Target, a eukaryotic archease: MFIGGDTLEEAFEQVAMSMFGYMTEIDKVDILMSQDIEADGHDMLSLLFHFLDEFLYVFSAEPYFIAKKVKILSFDRENFKIKARGYGEIFDLDKHPQGTEVKAITYSNMQVHENEDKCELFVIIDI

Starting nanobody (VHH): QVQLVESGGGLVQAGGSLRLSCAASGYTVSRYAFGWFRQAPGKEREGVAAMDRFDIDTLYADSVKGRFTISRDKGKNTVYLQMDSLKPEDTATYYCAASLLFSLGMELAQWGQGTQVTVSS

In silico complex, binder last:
Amino acid sequence: MFIGGDTLEEAFEQVAMSMFGYMTEIDKVDILMSQDIEADGHDMLSLLFHFLDEFLYVFSAEPYFIAKKVKILSFDRENFKIKARGYGEIFDLDKHPQGTEVKAITYSNMQVHENEDKCELFVIIDI
Amino acid sequence: QVQLVESGGGLVQAGGSLRLSCAASGYTVSRYAFGWFRQAPGKEREGVAAMDRFDIDTLYADSVKGRFTISRDKGKNTVYLQMDSLKPEDTATYYCAASLLFSLGMELAQWGQGTQVTVSS
Repeated sequence: MFIGGDTLEEAFEQVAMSMFGYMTEIDKVDILMSQDIEADGHDMLSLLFHFLDEFLYVFSAEPYFIAKKVKILSFDRENFKIKARGYGEIFDLDKHPQGTEVKAITYSNMQVHENEDKCELFVIIDI
Repeated sequence: QVQLVESGGGLVQAGGSLRLSCAASGYTVSRYAFGWFRQAPGKEREGVAAMDRFDIDTLYADSVKGRFTISRDKGKNTVYLQMDSLKPEDTATYYCAASLLFSLGMELAQWGQGTQVTVSS
């Protein structure tokens, strides 16, 4: 996945939503409820890894939540901590087509580029 | 899993106030959103108020907006429902609920045993 944004928060939100877009037809997901995640790391790369891994976990474990939209509620750059909200619903095979299985987030070639005008993320997911 | 114990119900005159408490315990209590539901005899349970796991956002039923306030004391793991300007139609059993999912309906919630609130005219 290659994702850009105007801010680091926007780029993180967009890469998480892109990951969910592999898992199902996102147009068939309604925003009925939300589920919150918390992630931390010791640097920006590990924070990005754990942020995506937390959202992968809420999809992969009961109640099997799929987010159509992701919003960061707080982004602590000094301590590498995120609180975020996924807006969507419980995954239901009768409603949501199965897409590509995302097996893992990887550190392989993971990059975070932050410039005055934009942020760019490179993330390889194991499918 | 969480354990939920409600308290603070009772009999109160219309226009009065009451504060419900819900003591929450369990290793994973920090992962849950919390809410209050009520059920009057012969009616389905209805969501009254909900609060996200971070105490950032709250939701209220239209029938209680401006009269009821949900809050939490994280130091005591206690969730409150402050009920002001009470009406006879607020008479119900009130339940504390906890869920990984944040909405007024609090899908897949765990429930307490309930506390009775009776509002006399």

Residues were numbered sequentially along each chain, without an antibody scheme. The site covered several β-strands and neighbouring loops. Binder CDR2 faced a largely charged surface of target Asp36, Glu38, Leu73, Lys83 and Arg85. CDR3 paired with the backbone of target Ser34 and covered a mostly hydrophobic patch of Met33, Gln35, Pro63, Phe65 and Ile90. All structures and binding outcomes were computed, not measured.

## Design 1

R53S/L101F/E107F altered three binder residues. Arg53 had bonded to target Asp36 and Glu38, Leu101 had covered the hydrophobic patch, and Glu107 had touched target Met33. Computed binding went down. Both phenylalanines reached Met33 and Ser53 hydrogen-bonded to Asp36, but position 101 lost contact with Ile90. The Glu38 salt bridge also disappeared, a plausible cause of the decline.

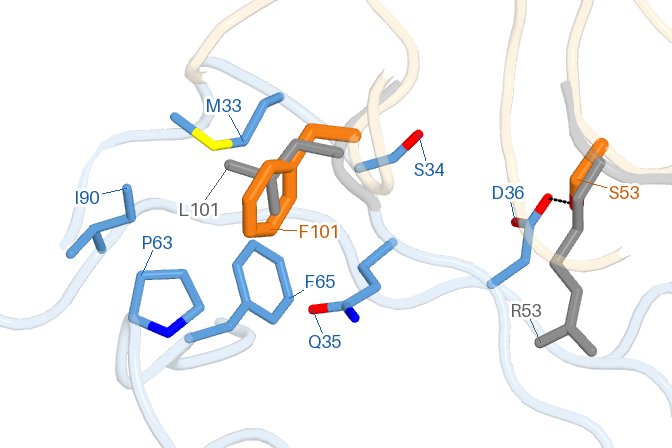
L101F and R53S near target Met33, Asp36 and Phe65, with old side chains gray, new ones orange and target residues blue. In every panel, a dashed line is a polar contact in that particular model; the discussion ignores those that don't recur across predictions.

## Design 2

F54Q replaced a CDR2 ring lying against target Asp36, Glu38, Leu73 and Lys83. The design ranked far worse than the start and could not be placed reliably. Glutamine probably lacked the broad nonpolar face needed to cover Leu73 and the carbon stems of its charged neighbours.

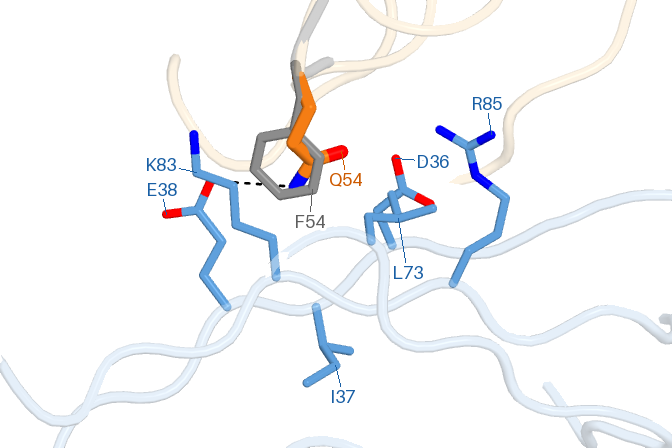
F54Q among target Asp36, Glu38, Leu73 and Lys83.

## Design 3

F102L changed the CDR3 residue that paired with the target Ser34 backbone and rested against Arg85. A predicted loss followed. Leucine kept the backbone hydrogen bond but lost Arg85, suggesting that a ring against the arginine mattered, perhaps through a cation–π interaction.

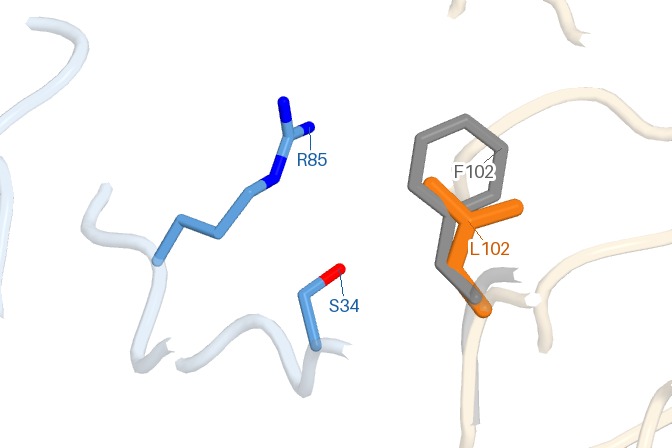
F102L beside target Ser34 and Arg85.

## Design 4

D57Q neutralized a CDR2 residue salt-bridged to target Arg85. Computed binding fell sharply, and no dependable complex emerged. Arg85 apparently needed this charged partner even with binder Asp52 still present.

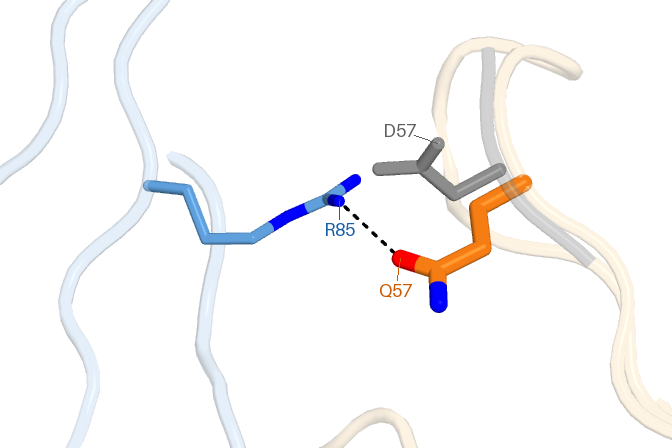
D57Q opposite target Arg85.

## Design 5

D52E/I56N/F102V changed two partners of target Arg85, binder Asp52 and Phe102, along with Ile56, which had touched target Leu73. The predicted loss was large and the binding mode uncertain. Disruption around Arg85 was a possible cause, although the substitutions could not be separated.

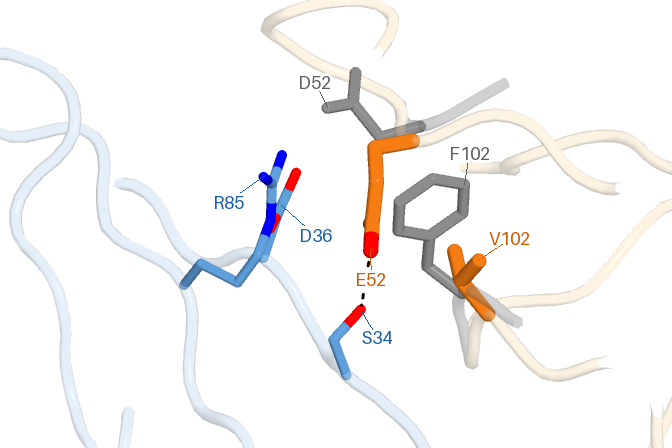
D52E and F102V near target Ser34, Asp36 and Arg85.

## Design 6

L101F alone enlarged the CDR3 residue covering the hydrophobic patch. The design ranked better and replaced the start as the current lead. Phe101 touched the same target residues as leucine, while binder Phe102 gained a further backbone hydrogen bond to target Ser34. The ring probably filled the patch more fully and settled the loop. This also pointed to the accompanying substitutions as the source of the loss in design 1.

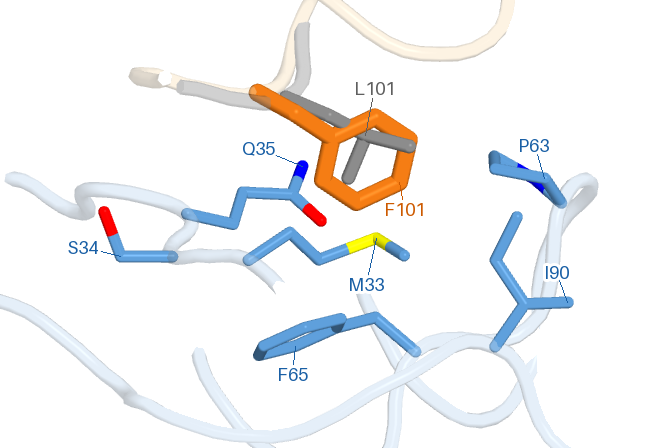
L101F with target Met33, Gln35, Pro63, Phe65 and Ile90.

## Design 7

T28G/V29I/E107Y changed two CDR1 residues without stable target contacts, plus Glu107, which lay against target Met33. Computed binding was essentially unchanged, and the current lead was retained. Tyr107 also touched Met33, and neither CDR1 position gained a partner.

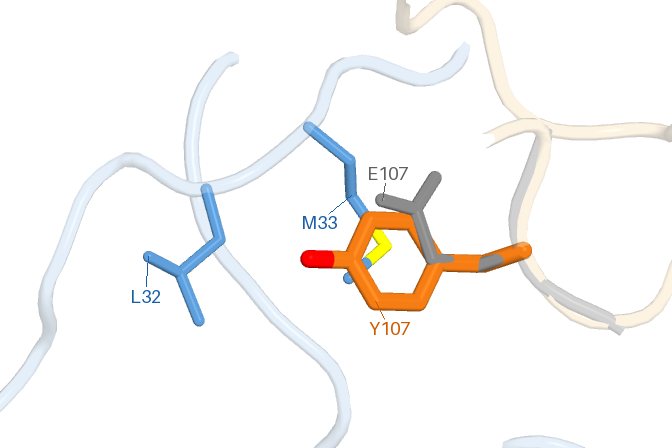
E107Y beside target Leu32 and Met33.

## Design 8

S103Y/M106L/E107Y altered CDR3. Of these positions, only Glu107 consistently touched the target in the current lead, at Met33. Computed binding went up, and all three substitutions were carried forward. Tyr103 now met Met33 and Tyr107 shifted to target Ile90, which binder Leu108 no longer touched. Leu106 made no lasting contact. Since E107Y had brought no evident gain in design 7, the tyrosines may have worked together to cover the patch, though an indirect effect of M106L remained possible.

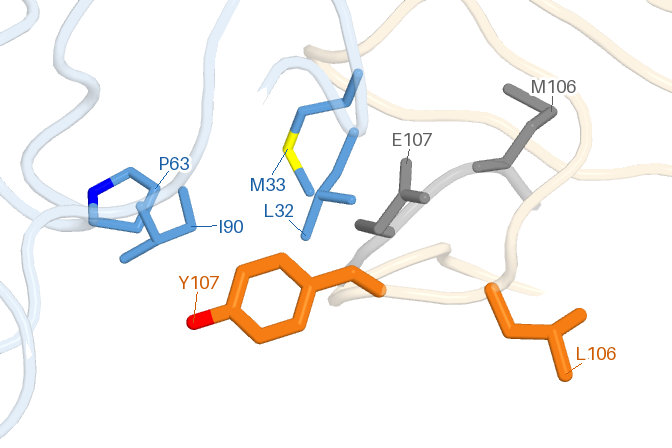
E107Y and M106L with target Met33, Pro63 and Ile90.

## Design 9

F102I exchanged the binder residue contacting target Ser34 and Arg85 for a β-branched one. It ranked far below the current lead, with no well-defined placement. As with leucine, hydrophobicity alone seemed insufficient, and branching may also have disturbed the loop.

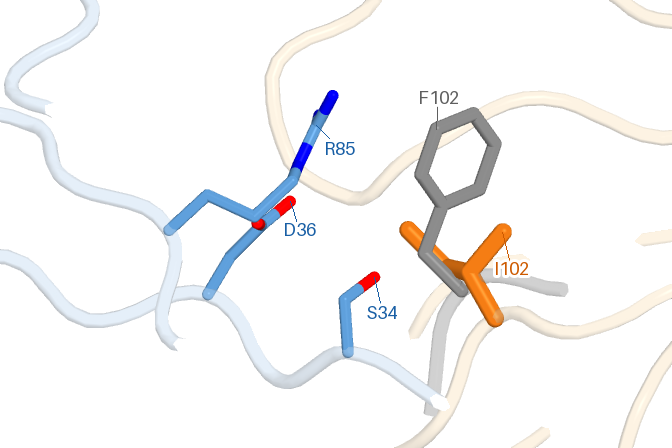
F102I near target Ser34, Asp36 and Arg85.

## Design 10

R53S/F102W/Y103N replaced binder residues contacting target Glu38, Arg85 and Met33, respectively. Computed binding dropped steeply, and the model was too uncertain to assign contacts. Removing a salt bridge and hydrophobic cover could have explained this, so tryptophan could not be judged separately.

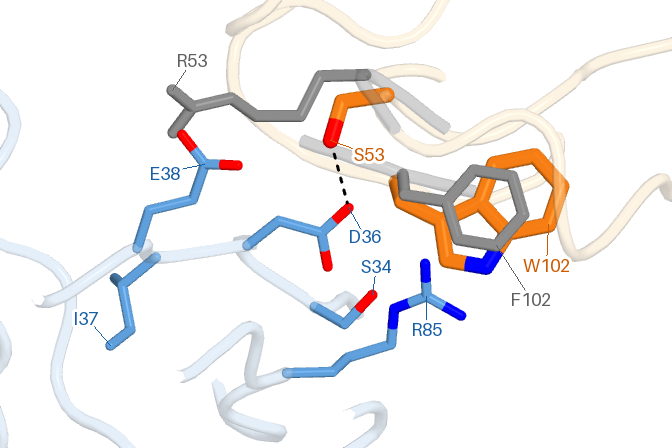
F102W and R53S with target Ser34, Asp36, Glu38 and Arg85.

## Design 11

F54L/L100F/F102Y changed the binder rings against target Leu73 and Arg85, plus Leu100, which only grazed target Ser34 and Gln35. The result was a large predicted loss without a reliable complex. Removing the ring at position 54 may have contributed, as in design 2.

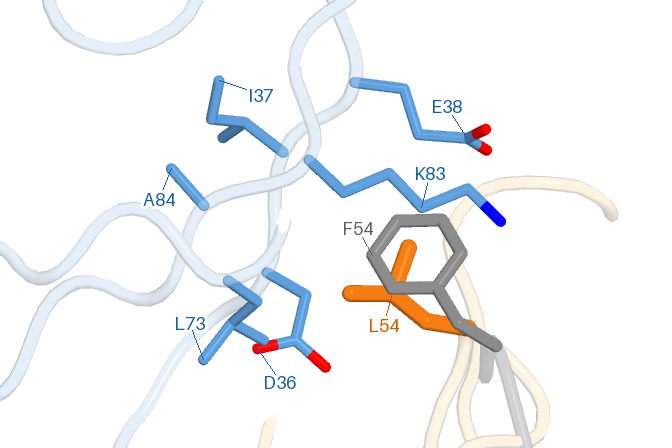
F54L facing target Asp36, Glu38, Leu73 and Lys83.

## Design 12

F54W/L100P/Y107F enlarged the ring over target Leu73, put proline at a marginal CDR3 contact, and removed the hydroxyl from the tyrosine beside target Ile90. The design ranked far worse. Trp54 kept the same neighbours, Pro100 brushed target Gln35, and Phe107 touched Pro63 and Ile90. However, binder Arg53 lost its hydrogen bond and packing with target Asp36. The bulkier indole may have displaced it, or proline may have reshaped CDR3.

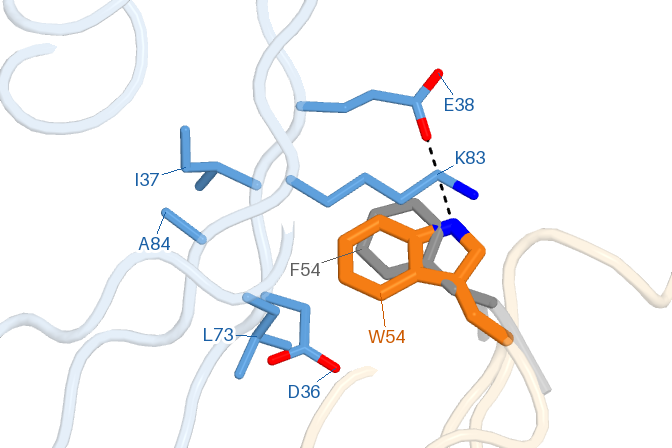
F54W among target Asp36, Glu38, Leu73 and Lys83.

## Design 13

F54W/L100F/Y103L enlarged the binder residues near target Leu73 and Gln35 and replaced the ring on target Met33. Computed binding went down markedly, leaving the nanobody's position unresolved. Crowding by Trp54 would fit both this design and the previous one, but neither isolated it.

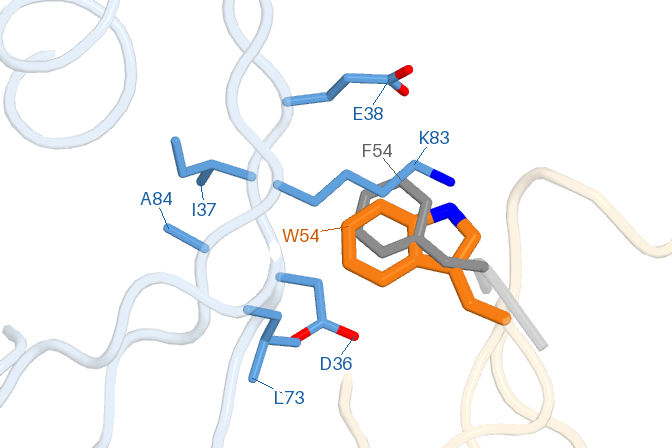
F54W beside target Asp36, Ile37, Glu38 and Leu73.

## Design 14

D52Y/F54W/Y103L changed the binder's contacts with target Arg85, Leu73 and Met33. Asp52 had formed a salt bridge to Arg85 while sitting near the like-charged target Asp36. The predicted loss was large, and no trustworthy arrangement emerged. Any relief of repulsion was presumably outweighed by the missing salt bridge or the other substitutions.

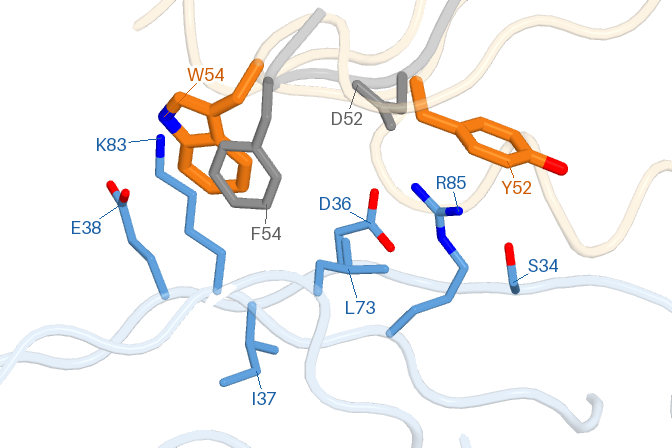
F54W and D52Y, laid onto the earlier design's pose, near target Asp36, Leu73 and Arg85.

## Design 15

D57E/F101V/F102Y modified two binder partners of target Arg85 and shrank the residue covering the hydrophobic patch. It ranked far worse. Glu57 preserved the salt bridge, and binder Arg31 gained one with target Glu54. However, Val101 lost target Pro63, Phe65 and Ile90, while Tyr102 kept only its backbone pairing with Ser34. The lost packing probably outweighed the added charge pair.

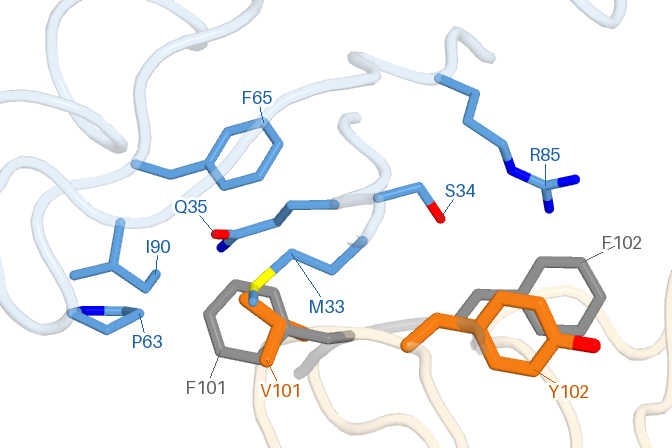
F101V and F102Y with target Ser34, Pro63, Phe65, Arg85 and Ile90.

## Design 16

F34M/T58A/L108K changed a CDR1 and a CDR2 residue without persistent target contacts, plus CDR3 Leu108, which touched target Pro63. A predicted gain made this the current lead. Lys108 traded that contact for a salt bridge with target Glu62. This was the likeliest reason, although binder Met34 and Ala58, still without target partners, could have influenced loop shape.

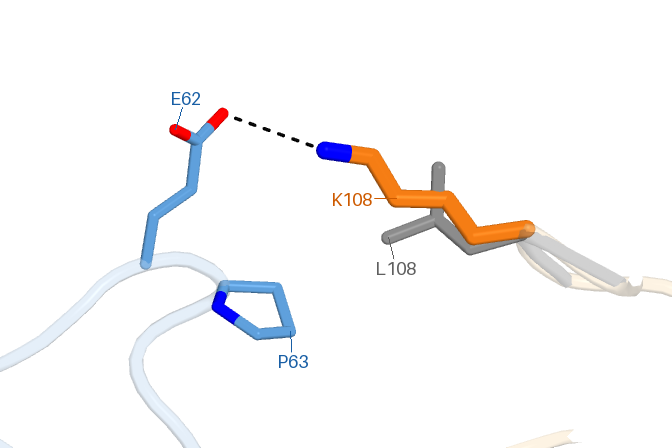
L108K near target Glu62 and Pro63.

## Final design and target preferences

Design 16 was the best overall. It carried F34M/T58A/L101F/S103Y/M106L/E107Y/L108K, ranked far better than the start, and had a confidently predicted interface.

Final sequence: QVQLVESGGGLVQAGGSLRLSCAASGYTVSRYAMGWFRQAPGKEREGVAAMDRFDIDALYADSVKGRFTISRDKGKNTVYLQMDSLKPEDTATYYCAASLFFYLGLYKAQWGQGTQVTVSS

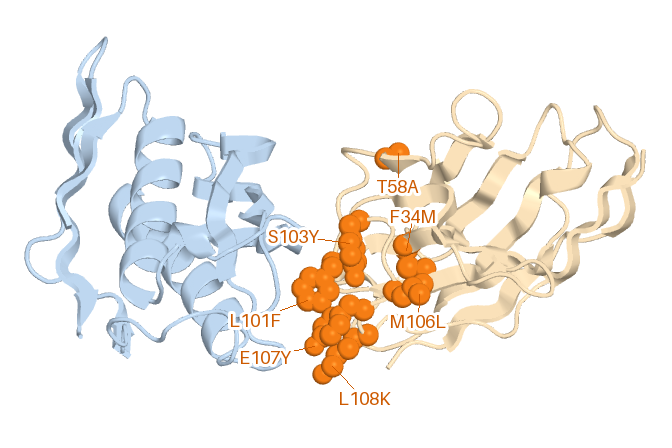
The final complex, with the target pale blue, the binder pale orange and side chains differing from the start as orange spheres.

In CDR2, the predictions favored keeping the starting contacts: acidic Asp52 and Asp57 at target Arg85, basic Arg53 at target Asp36 and Glu38, and hydrophobic Phe54 and Ile56 over target Leu73. Single substitutions supported Phe54 and Asp57, whereas the others were changed only in combination.

In CDR3, they favored phenylalanine both at 101, on the hydrophobic patch, and at 102, beside target Ser34 and Arg85. Tyrosines at 103 and 107 covering the patch, and a lysine at 108 facing target Glu62, were favored as parts of combined changes.

The predictions argued against neutralizing binder Asp57, replacing Phe54 with a polar residue, or making position 102 aliphatic. With less certainty, they also disfavored tryptophan at 54, serine at 53 and a small side chain at 101.